The site on this target, a PadR-like family transcriptional regulator from Pseudomonadota, poses a problem of mixed chemistry. Its helices present aromatic and aliphatic side chains among threonines and charged groups, so a partner has to cover greasy surface without stranding polar atoms away from water. The partner here is a 63-residue minibinder that meets the site with two helices and a C-terminal tail. All structures and binding changes below are computed predictions, not observations.

Target sequence: MKQIADYTDRSYWQGTIKMSLSKFFVLCVLHRKPMHGYEVVQAVEKTTNGCCSPSEGTVYPVLNEFEAGGYLTSHPEVVQGRQRKVYELTNKGRDAFRVATEAWMDVTQHILASRDATQTRTASSTTPVPQPQGKACCE

Starting binder: SEPDAGLSPAEKRFLREIRRAWTAFFIANGESPARARRMARAIADTFRDYARSNGVSILVLVQ

This is the structural model for those sequences.
């Protein structure tokens, strides 16, 4: 079944934002140290304190995508008779994290600029007192 | 108070502004205040740690 996205739906944009942030946090936690896939899931959950808790169905496809692109390597490790993959950022993966950090900082600047404009309007709205004050009314 | 040790007052002020801005953003996008604050902190902490690992001030990363 084909469904066309409803771009007027806030939940669509929330999901897009959360997916993009989930990829960013996957790079972030692996930048700290190599991890098993289940540890990546736990580390992202801890980093976001549950806010953007990507499911295993989200994290493992991201790990596979990054590995296929050369951003991660993995090697097997046997723990109590089970074979688990340990993932590690490559130099390309560390570079992707740098680029992603810069991109998210650019977004942060825009959000800060919008908030500063709102703060300026709020400060101005506290100025209209019925009495003229001896100084400019806007302060 | 945590790993913000060694930051200048300007850097600490900037990190607070980042946390406040992202918190407001996530609340506007339907997150609870508690979840919005957690996400905003995660973003701010990532930027701080990135700047520290590259030996630069977070103030310089914003171009």
């Amino acid at each position: 079944m084909k469904q066309i996205a409803d771009y007027t739906d806030r939940s669509y944009w929330q999901g897009t934002i959360k997916m993009s942030l989930s990829k960013f946090f996957v790079l972030c936690v692996l930048h700290r140290k190599p991890m098993h896939g289940y540890e990546v899931v736990q580390a992202v959950e801890k980093t976001t304190n549950g806010c953007c808790s990507p499911s295993e169905g989200t994290v493992y496809p991201v790990l596979n995508e990054f590995e296929a692109g050369g951003y991660l390597t993995s090697h097997p490790e046997v723990v109590q008779g089970r074979q688990r993959k340990v993932y590690e950022l490559t130099n390309k993966g560390r570079d992707a994290f740098r680029v992603a950090t810069e991109a998210w900082m650019d977004v942060t600047q825009h959000i800060l600029a919008s908030r500063d404009a709102t703060q300026t309007r709020t400060a101005s709205s506290t100025t209209p007192v019925p009495q003229p004050q001896g100084k400019a009314c806007c302060e | 108070s945590e790993p913000d040790a060694g930051l200048s007052p300007a850097e600490k002020r900037f990190l607070r502004e980042i946390r406040r801005a992202w918190t407001a953003f996530f609340i506007a996008n339907g997150e609870s205040p508690a979840r919005a604050r957690r996400m905003a902190r995660a973003i701010a902490d990532t930027f701080r740690d990135y700047a520290r690992s590259n030996g630069v001030s977070i103030l310089v990363l914003v171009q």

Each mutant is built on the running best, initially the starting binder, and judged against it.

## Mutant 1: A42F

The binder is changed by A42F, and what follows is a large predicted enhancement of binding. Alanine, on the second helix, touches target F25 and T47; phenylalanine keeps both and reaches C28 and V29. Nearby contacts shift, with binder M39 leaving target C51 and C52 and binder Y50 gaining a hydrogen bond to target E102. The larger hydrophobic side chain probably fills space that alanine leaves empty. This becomes the running best.

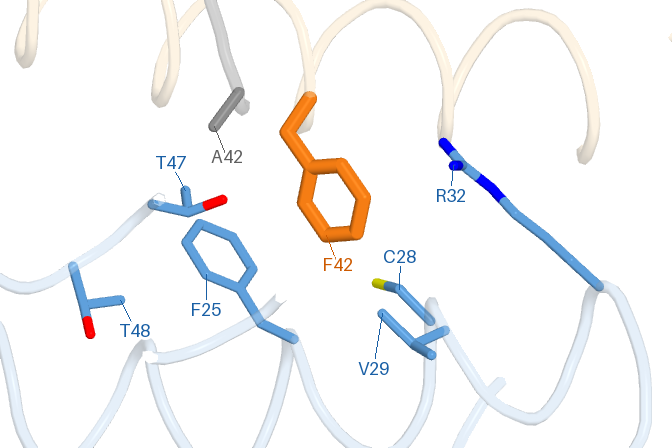
Binder change A42F, with the old side chain gray, the new one orange, and target F25, C28, V29, R32, T47 and T48 blue. Throughout, dashed lines are the polar contacts of just the one model drawn; the text counts only contacts that most of the models share.

## Mutant 2: I58W

Introduced into the tail, I58W is a major setback for predicted binding. Isoleucine only grazes target M105, yet with tryptophan the binder cannot be placed reliably. The indole may be too bulky here, though the contacts cannot establish that.

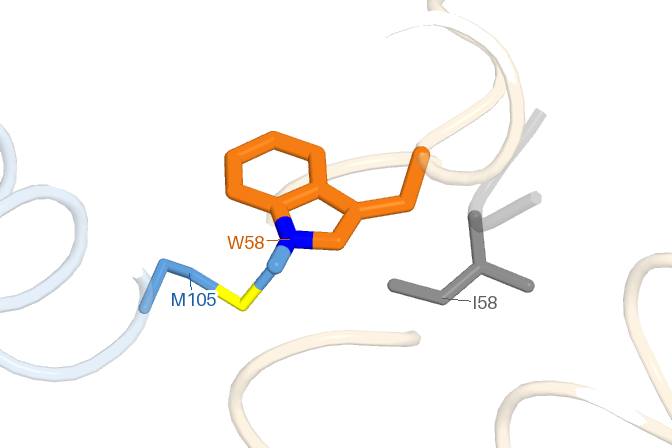
I58W beside target M105.

## Mutant 3: F26Y and V60N

The F26Y/V60N variant's engagement with the target is predicted to fade sharply. Binder F26, on the first helix, rests against target L21, while V60 in the tail has no lasting contact. The mutant gives no trustworthy complex. Burying a hydroxyl against leucine could be costly, but the tail change may also contribute.

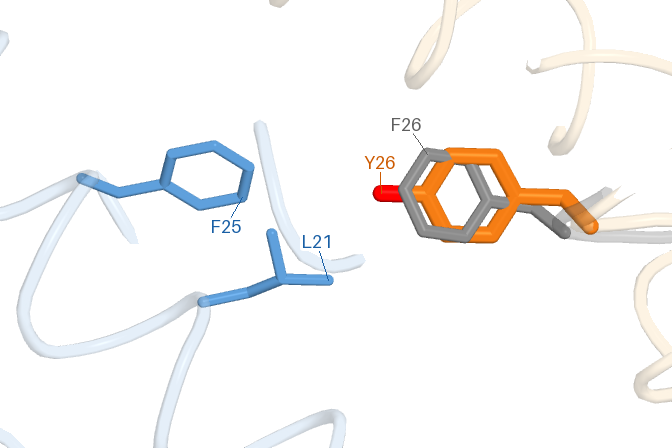
F26Y with target L21 and F25.

## Mutant 4: Y50R

In the modelled complex, Y50R binds far less favorably than the running best. Tyrosine, on the second helix, lies across target F97, R98, T101, E102 and M105 and hydrogen-bonds to E102. Arginine could in principle pair with that glutamate, but no convincing arrangement emerges. The ring's broad packing is probably hard to replace.

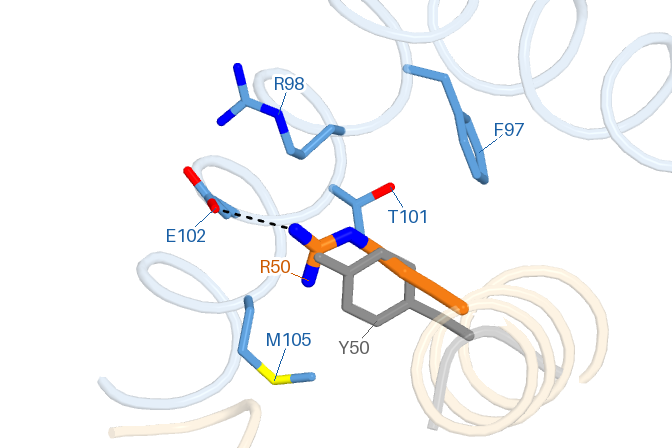
Y50R among target F97, R98, T101, E102 and M105.

## Mutant 5: V62S and Q63Y

The tail is changed by V62S and Q63Y, and severe impairment of predicted binding follows. Valine's packing against target M105 and T108 gives way to a backbone hydrogen bond with Q109, which binder residue 63 only brushes before or after. Binder F14 also loses target L112, and binder Y50 loses target M105. Lost hydrophobic cover is a plausible cause, though neither change is tested alone.

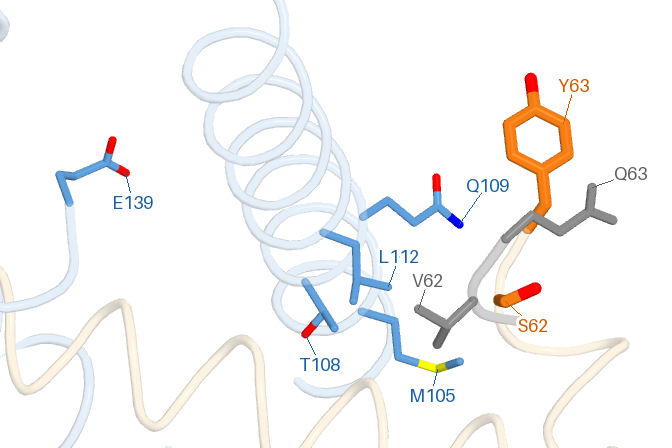
V62S and Q63Y with target M105, T108, Q109 and L112.

## Mutant 6: R20E and S53E

Introduced together, R20E and S53E are an improvement for predicted binding. On the second helix, serine has no stable partner, whereas glutamate hydrogen-bonds to target H31. On the first, residue 20 stays at the fringe of target R115, but its charge now complements that arginine. Either change could help, and both are carried forward.

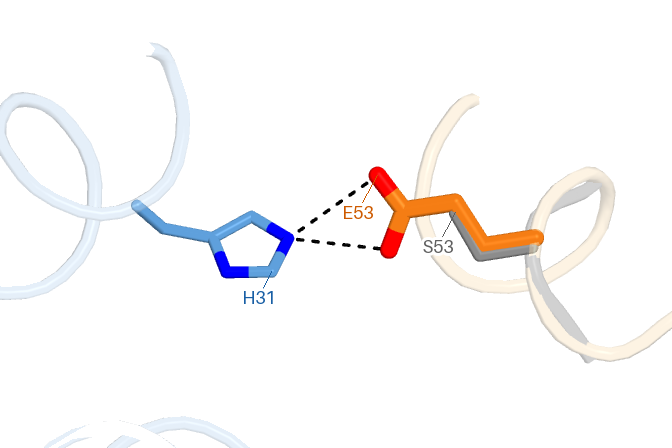
S53E beside target H31.

## Mutant 7: M39I

The M39I variant's engagement is expected to remain steady. Methionine, on the second helix, contacts target F25, T47 and T48; isoleucine gives up T47 but keeps the others. A shorter, branched hydrophobe seems adequate, and the running best is unchanged.

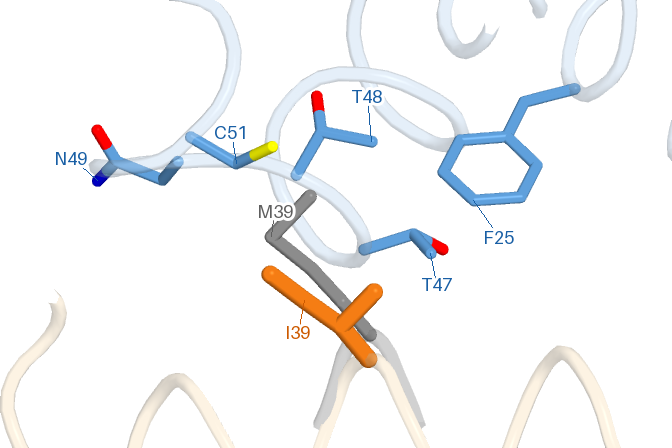
M39I with target F25, T47, T48, N49 and C51.

## Mutant 8: T46D and F47Y

As modelled, the T46D/F47Y variant binds much less favorably than the running best. Both second-helix positions keep their target neighbors: C28 and F97 for residue 46, and T101, W104, M105 and T108 for residue 47. The tyrosine even adds hydrogen bonds to target T108 and the backbone of W104 and M105, while binder Y50 and V62 lose some packing. Stripping water from a carboxylate, a hydroxyl or both may cost more than those bonds repay.

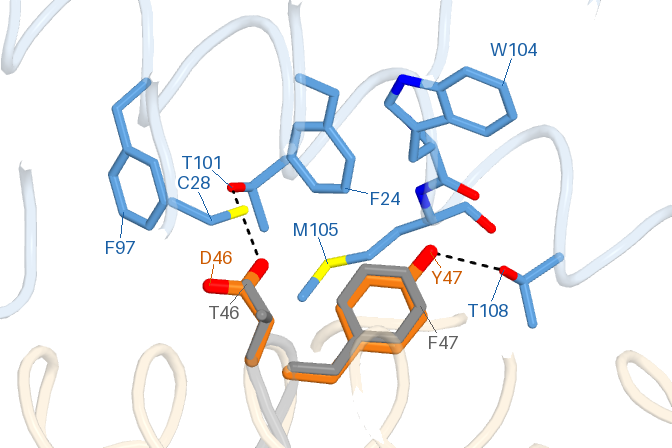
T46D and F47Y with target C28, F97, T101, W104, M105 and T108.

## Mutant 9: T46R

The binder is changed by T46R, and predicted binding is heavily impaired. Arginine keeps threonine's contact with target C28 but loses F97. Binder Y50 also comes off target F97, and binder F42 off target R32. A long, charged side chain apparently disturbs a patch that suits compact threonine.

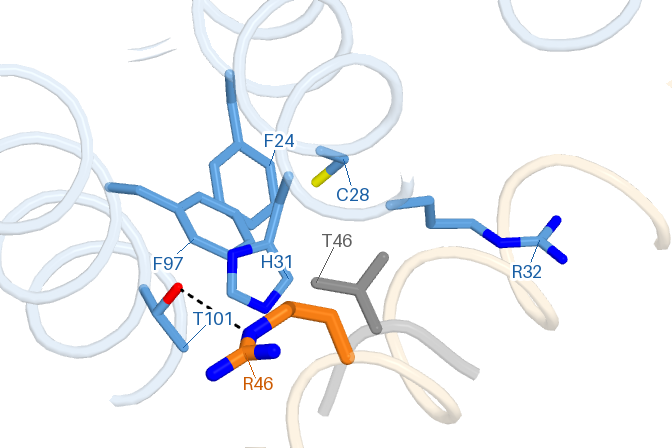
T46R among target F24, C28, H31, R32, F97 and T101.

## Mutant 10: I58V

Introduced into this binder, I58V is neutral for predicted binding. The faint contact with target M105 disappears, and elsewhere binder E31 meets target C51. That touch on M105 seems dispensable, which fits excess bulk being tryptophan's problem. The running best keeps isoleucine.

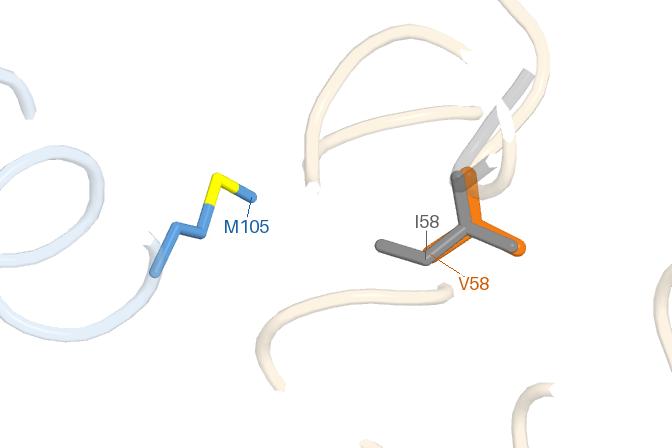
I58V beside target M105.

## Mutant 11: E53N and L61P

The E53N/L61P variant's engagement is predicted to fall steeply. Asparagine loses the hydrogen bond to target H31, and proline lies against target Q109 where leucine covers M105. Binder V62 leaves target M105 and T108, and binder T46 leaves target C28. Proline's constrained backbone may redirect the tail, but its effect cannot be separated from the missing hydrogen bond.

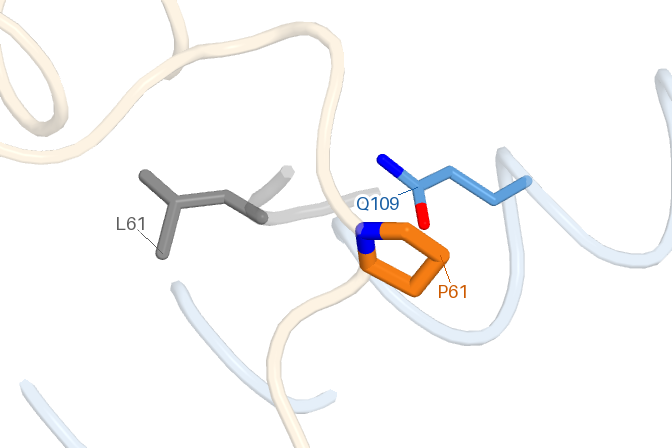
L61P near target Q109, with the old binder superimposed on the new pose.

## Mutant 12: F14R and A24E

In the computed complex, the F14R/A24E variant binds more favorably than the running best. Both positions are on the first helix. Alanine hardly reaches target R115, whereas glutamate forms a salt bridge with it; arginine retains only a trace of phenylalanine's contact with target L112. The salt bridge is an appealing explanation, although the pair does not isolate it. Both changes join the running best.

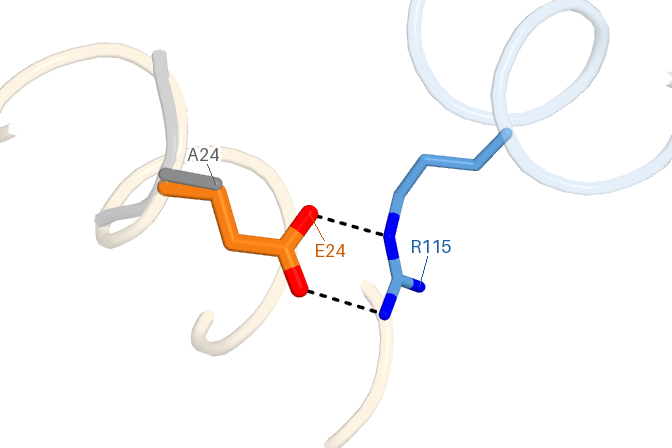
A24E beside target R115.

## Mutant 13: I18E and E24Q

The first helix is changed by I18E and E24Q, with a large predicted loss of binding. In the running best, I18 sits against target T108 and E24 pairs with target R115; the mutant has no dependable docking geometry. It puts charge into a packed position and removes it from a salt bridge, and either could hurt.

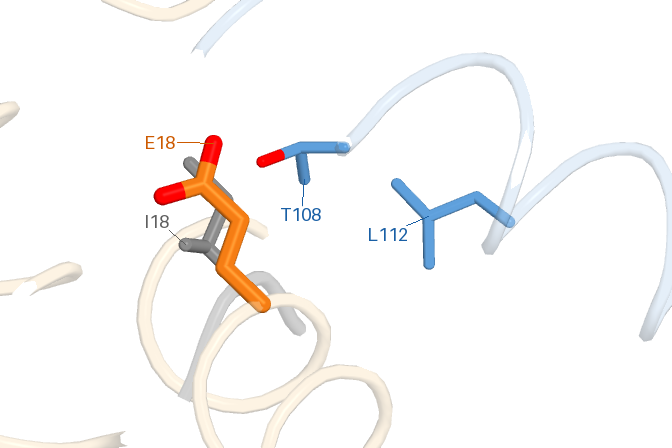
I18E with target T108 and L112.

## Mutant 14: M39I in the current background

Introduced into the present running best, M39I is again neutral for predicted binding. Here methionine touches target T47 and T48, and isoleucine touches F25 and T48. The exchange looks even, and methionine stays.

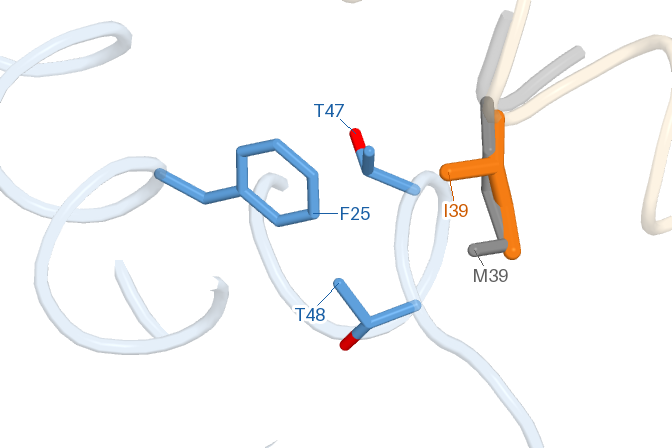
M39I with target F25, T47 and T48.

## Mutant 15: F42M

The F42M variant's engagement is expected to hold steady. Methionine keeps target F25 and T47 but lacks the ring's contacts with C28, V29 and R32. Binder M39 picks up target F25, perhaps compensating, while binder R35 leaves target G50. Set beside alanine, this suggests that hydrophobic bulk matters more than aromaticity. Phenylalanine is retained.

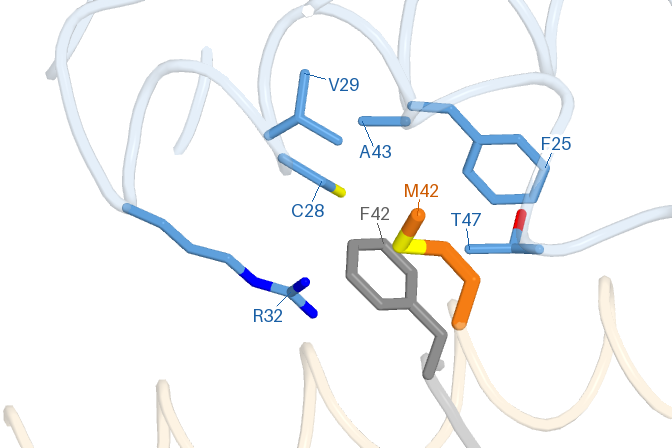
F42M among target F25, C28, V29, R32, A43 and T47.

## Mutant 16: L61Y

Modelled with the target, L61Y binds about as favorably as the running best. Tyrosine preserves leucine's contact with target M105 and extends to E102. This tail position seems to have room for a ring without profiting from it, and leucine stays.

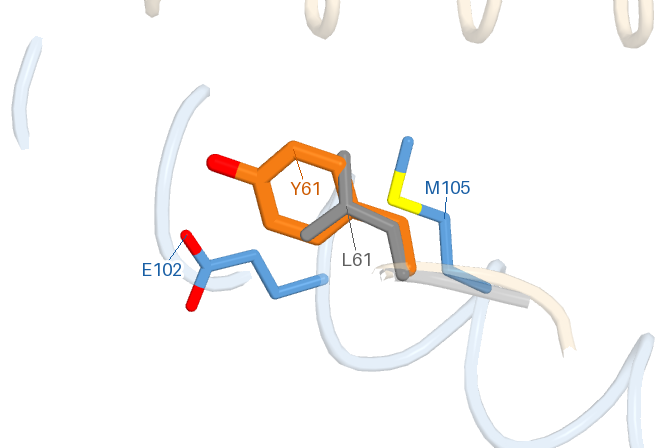
L61Y with target E102 and M105.

## Mutant 17: R38N and M39I

The second helix is changed by R38N and M39I, with no net effect on predicted binding. Arginine lies along target K46, whereas asparagine merely skims T47 and N49. Isoleucine again trades target T47 for F25, and binder R35 loses target G50. The arginine appears dispensable in this setting, and neither change is kept.

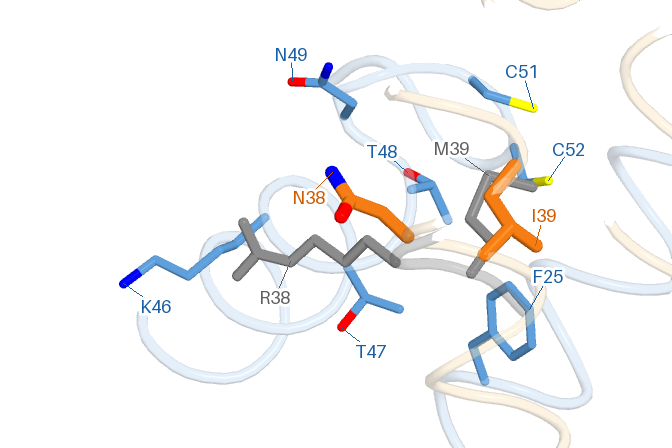
R38N and M39I with target F25, K46, T47, T48 and N49.

## Mutant 18: E17D and W22F

Introduced into the first helix, E17D and W22F are a setback for predicted binding. Either acid at position 17 makes only glancing contact with target L112 and R115. Tryptophan nestles against target W104, V107 and I111 and hydrogen-bonds to T108; phenylalanine touches W104, T108 and I111 but loses V107 and the bond. The smaller ring, with no NH to donate, may explain the decline, though aspartate is also a poorer helix former than glutamate.

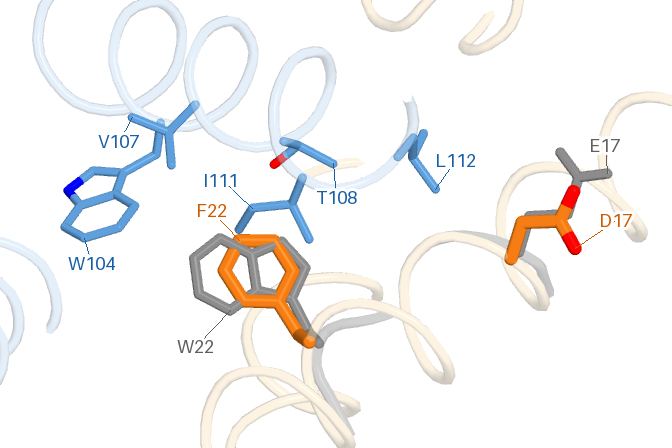
W22F and E17D with target W104, V107, T108, I111 and L112.

## Mutant 19: E24Q and F47R

The E24Q/F47R variant's engagement is predicted to weaken drastically, and its bound position is uncertain. Glutamine cannot keep the salt bridge to target R115, and arginine brings charge to where phenylalanine fits among target T101, W104, M105 and T108. Both are plausible liabilities, and their shares are unknown.

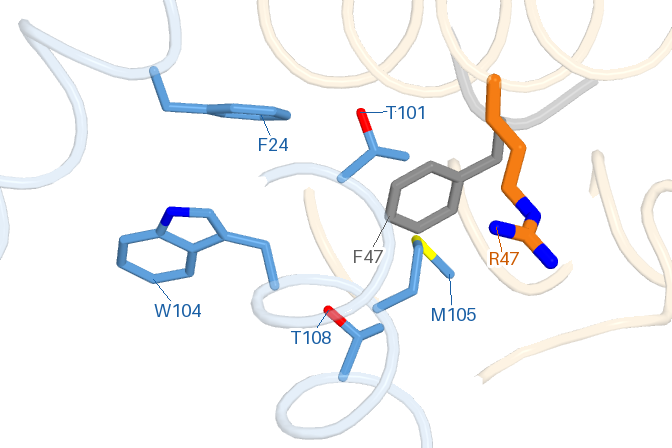
F47R among target F24, T101, W104, M105 and T108.

## What this target wants

The best design overall carries F14R, R20E, A24E, A42F and S53E, and is predicted to bind far better than the start.

Final binder: SEPDAGLSPAEKRRLREIREAWTEFFIANGESPARARRMARFIADTFRDYARENGVSILVLVQ

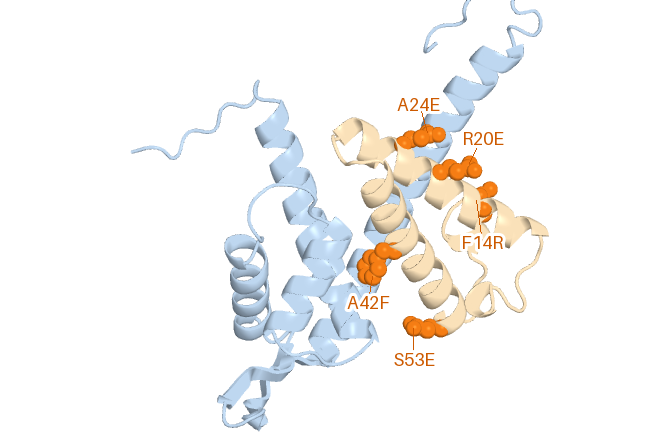
The whole final complex, with the target pale blue, the binder pale orange, and side chains that differ from the start as orange spheres.

The predictions favor a hydrophobic center built from both binder helices. Position 42 wants a large nonpolar side chain against target F25 and T47, with phenylalanine and methionine serving about equally. Binder Y50 spreads over the target surface from F97 to M105, and compact, uncharged T46 fits beside target C28 and F97. Binder W22 and F47 meet target W104 and T108, while binder I18, F26 and V62 extend the nonpolar cover, although the evidence for these five comes only from paired changes.

At the rim, the predictions favor acidic side chains. In the final model, binder E20 and E24 both form salt bridges with target R115, binder E31 pairs with target K18, and binder E53 hydrogen-bonds to target H31. There is latitude elsewhere in the binder, which tolerates isoleucine at 39, alone or with asparagine at 38, as well as valine at 58 and tyrosine at 61.

The designs that fare worst in prediction put charge or extra polarity into packed positions, tryptophan at 58, or proline in the tail alongside a lost rim hydrogen bond. Added hydrogen bonds do not guarantee a gain. The models prefer a binder that fills the center with nonpolar surface and keeps its complementary charges at the edge.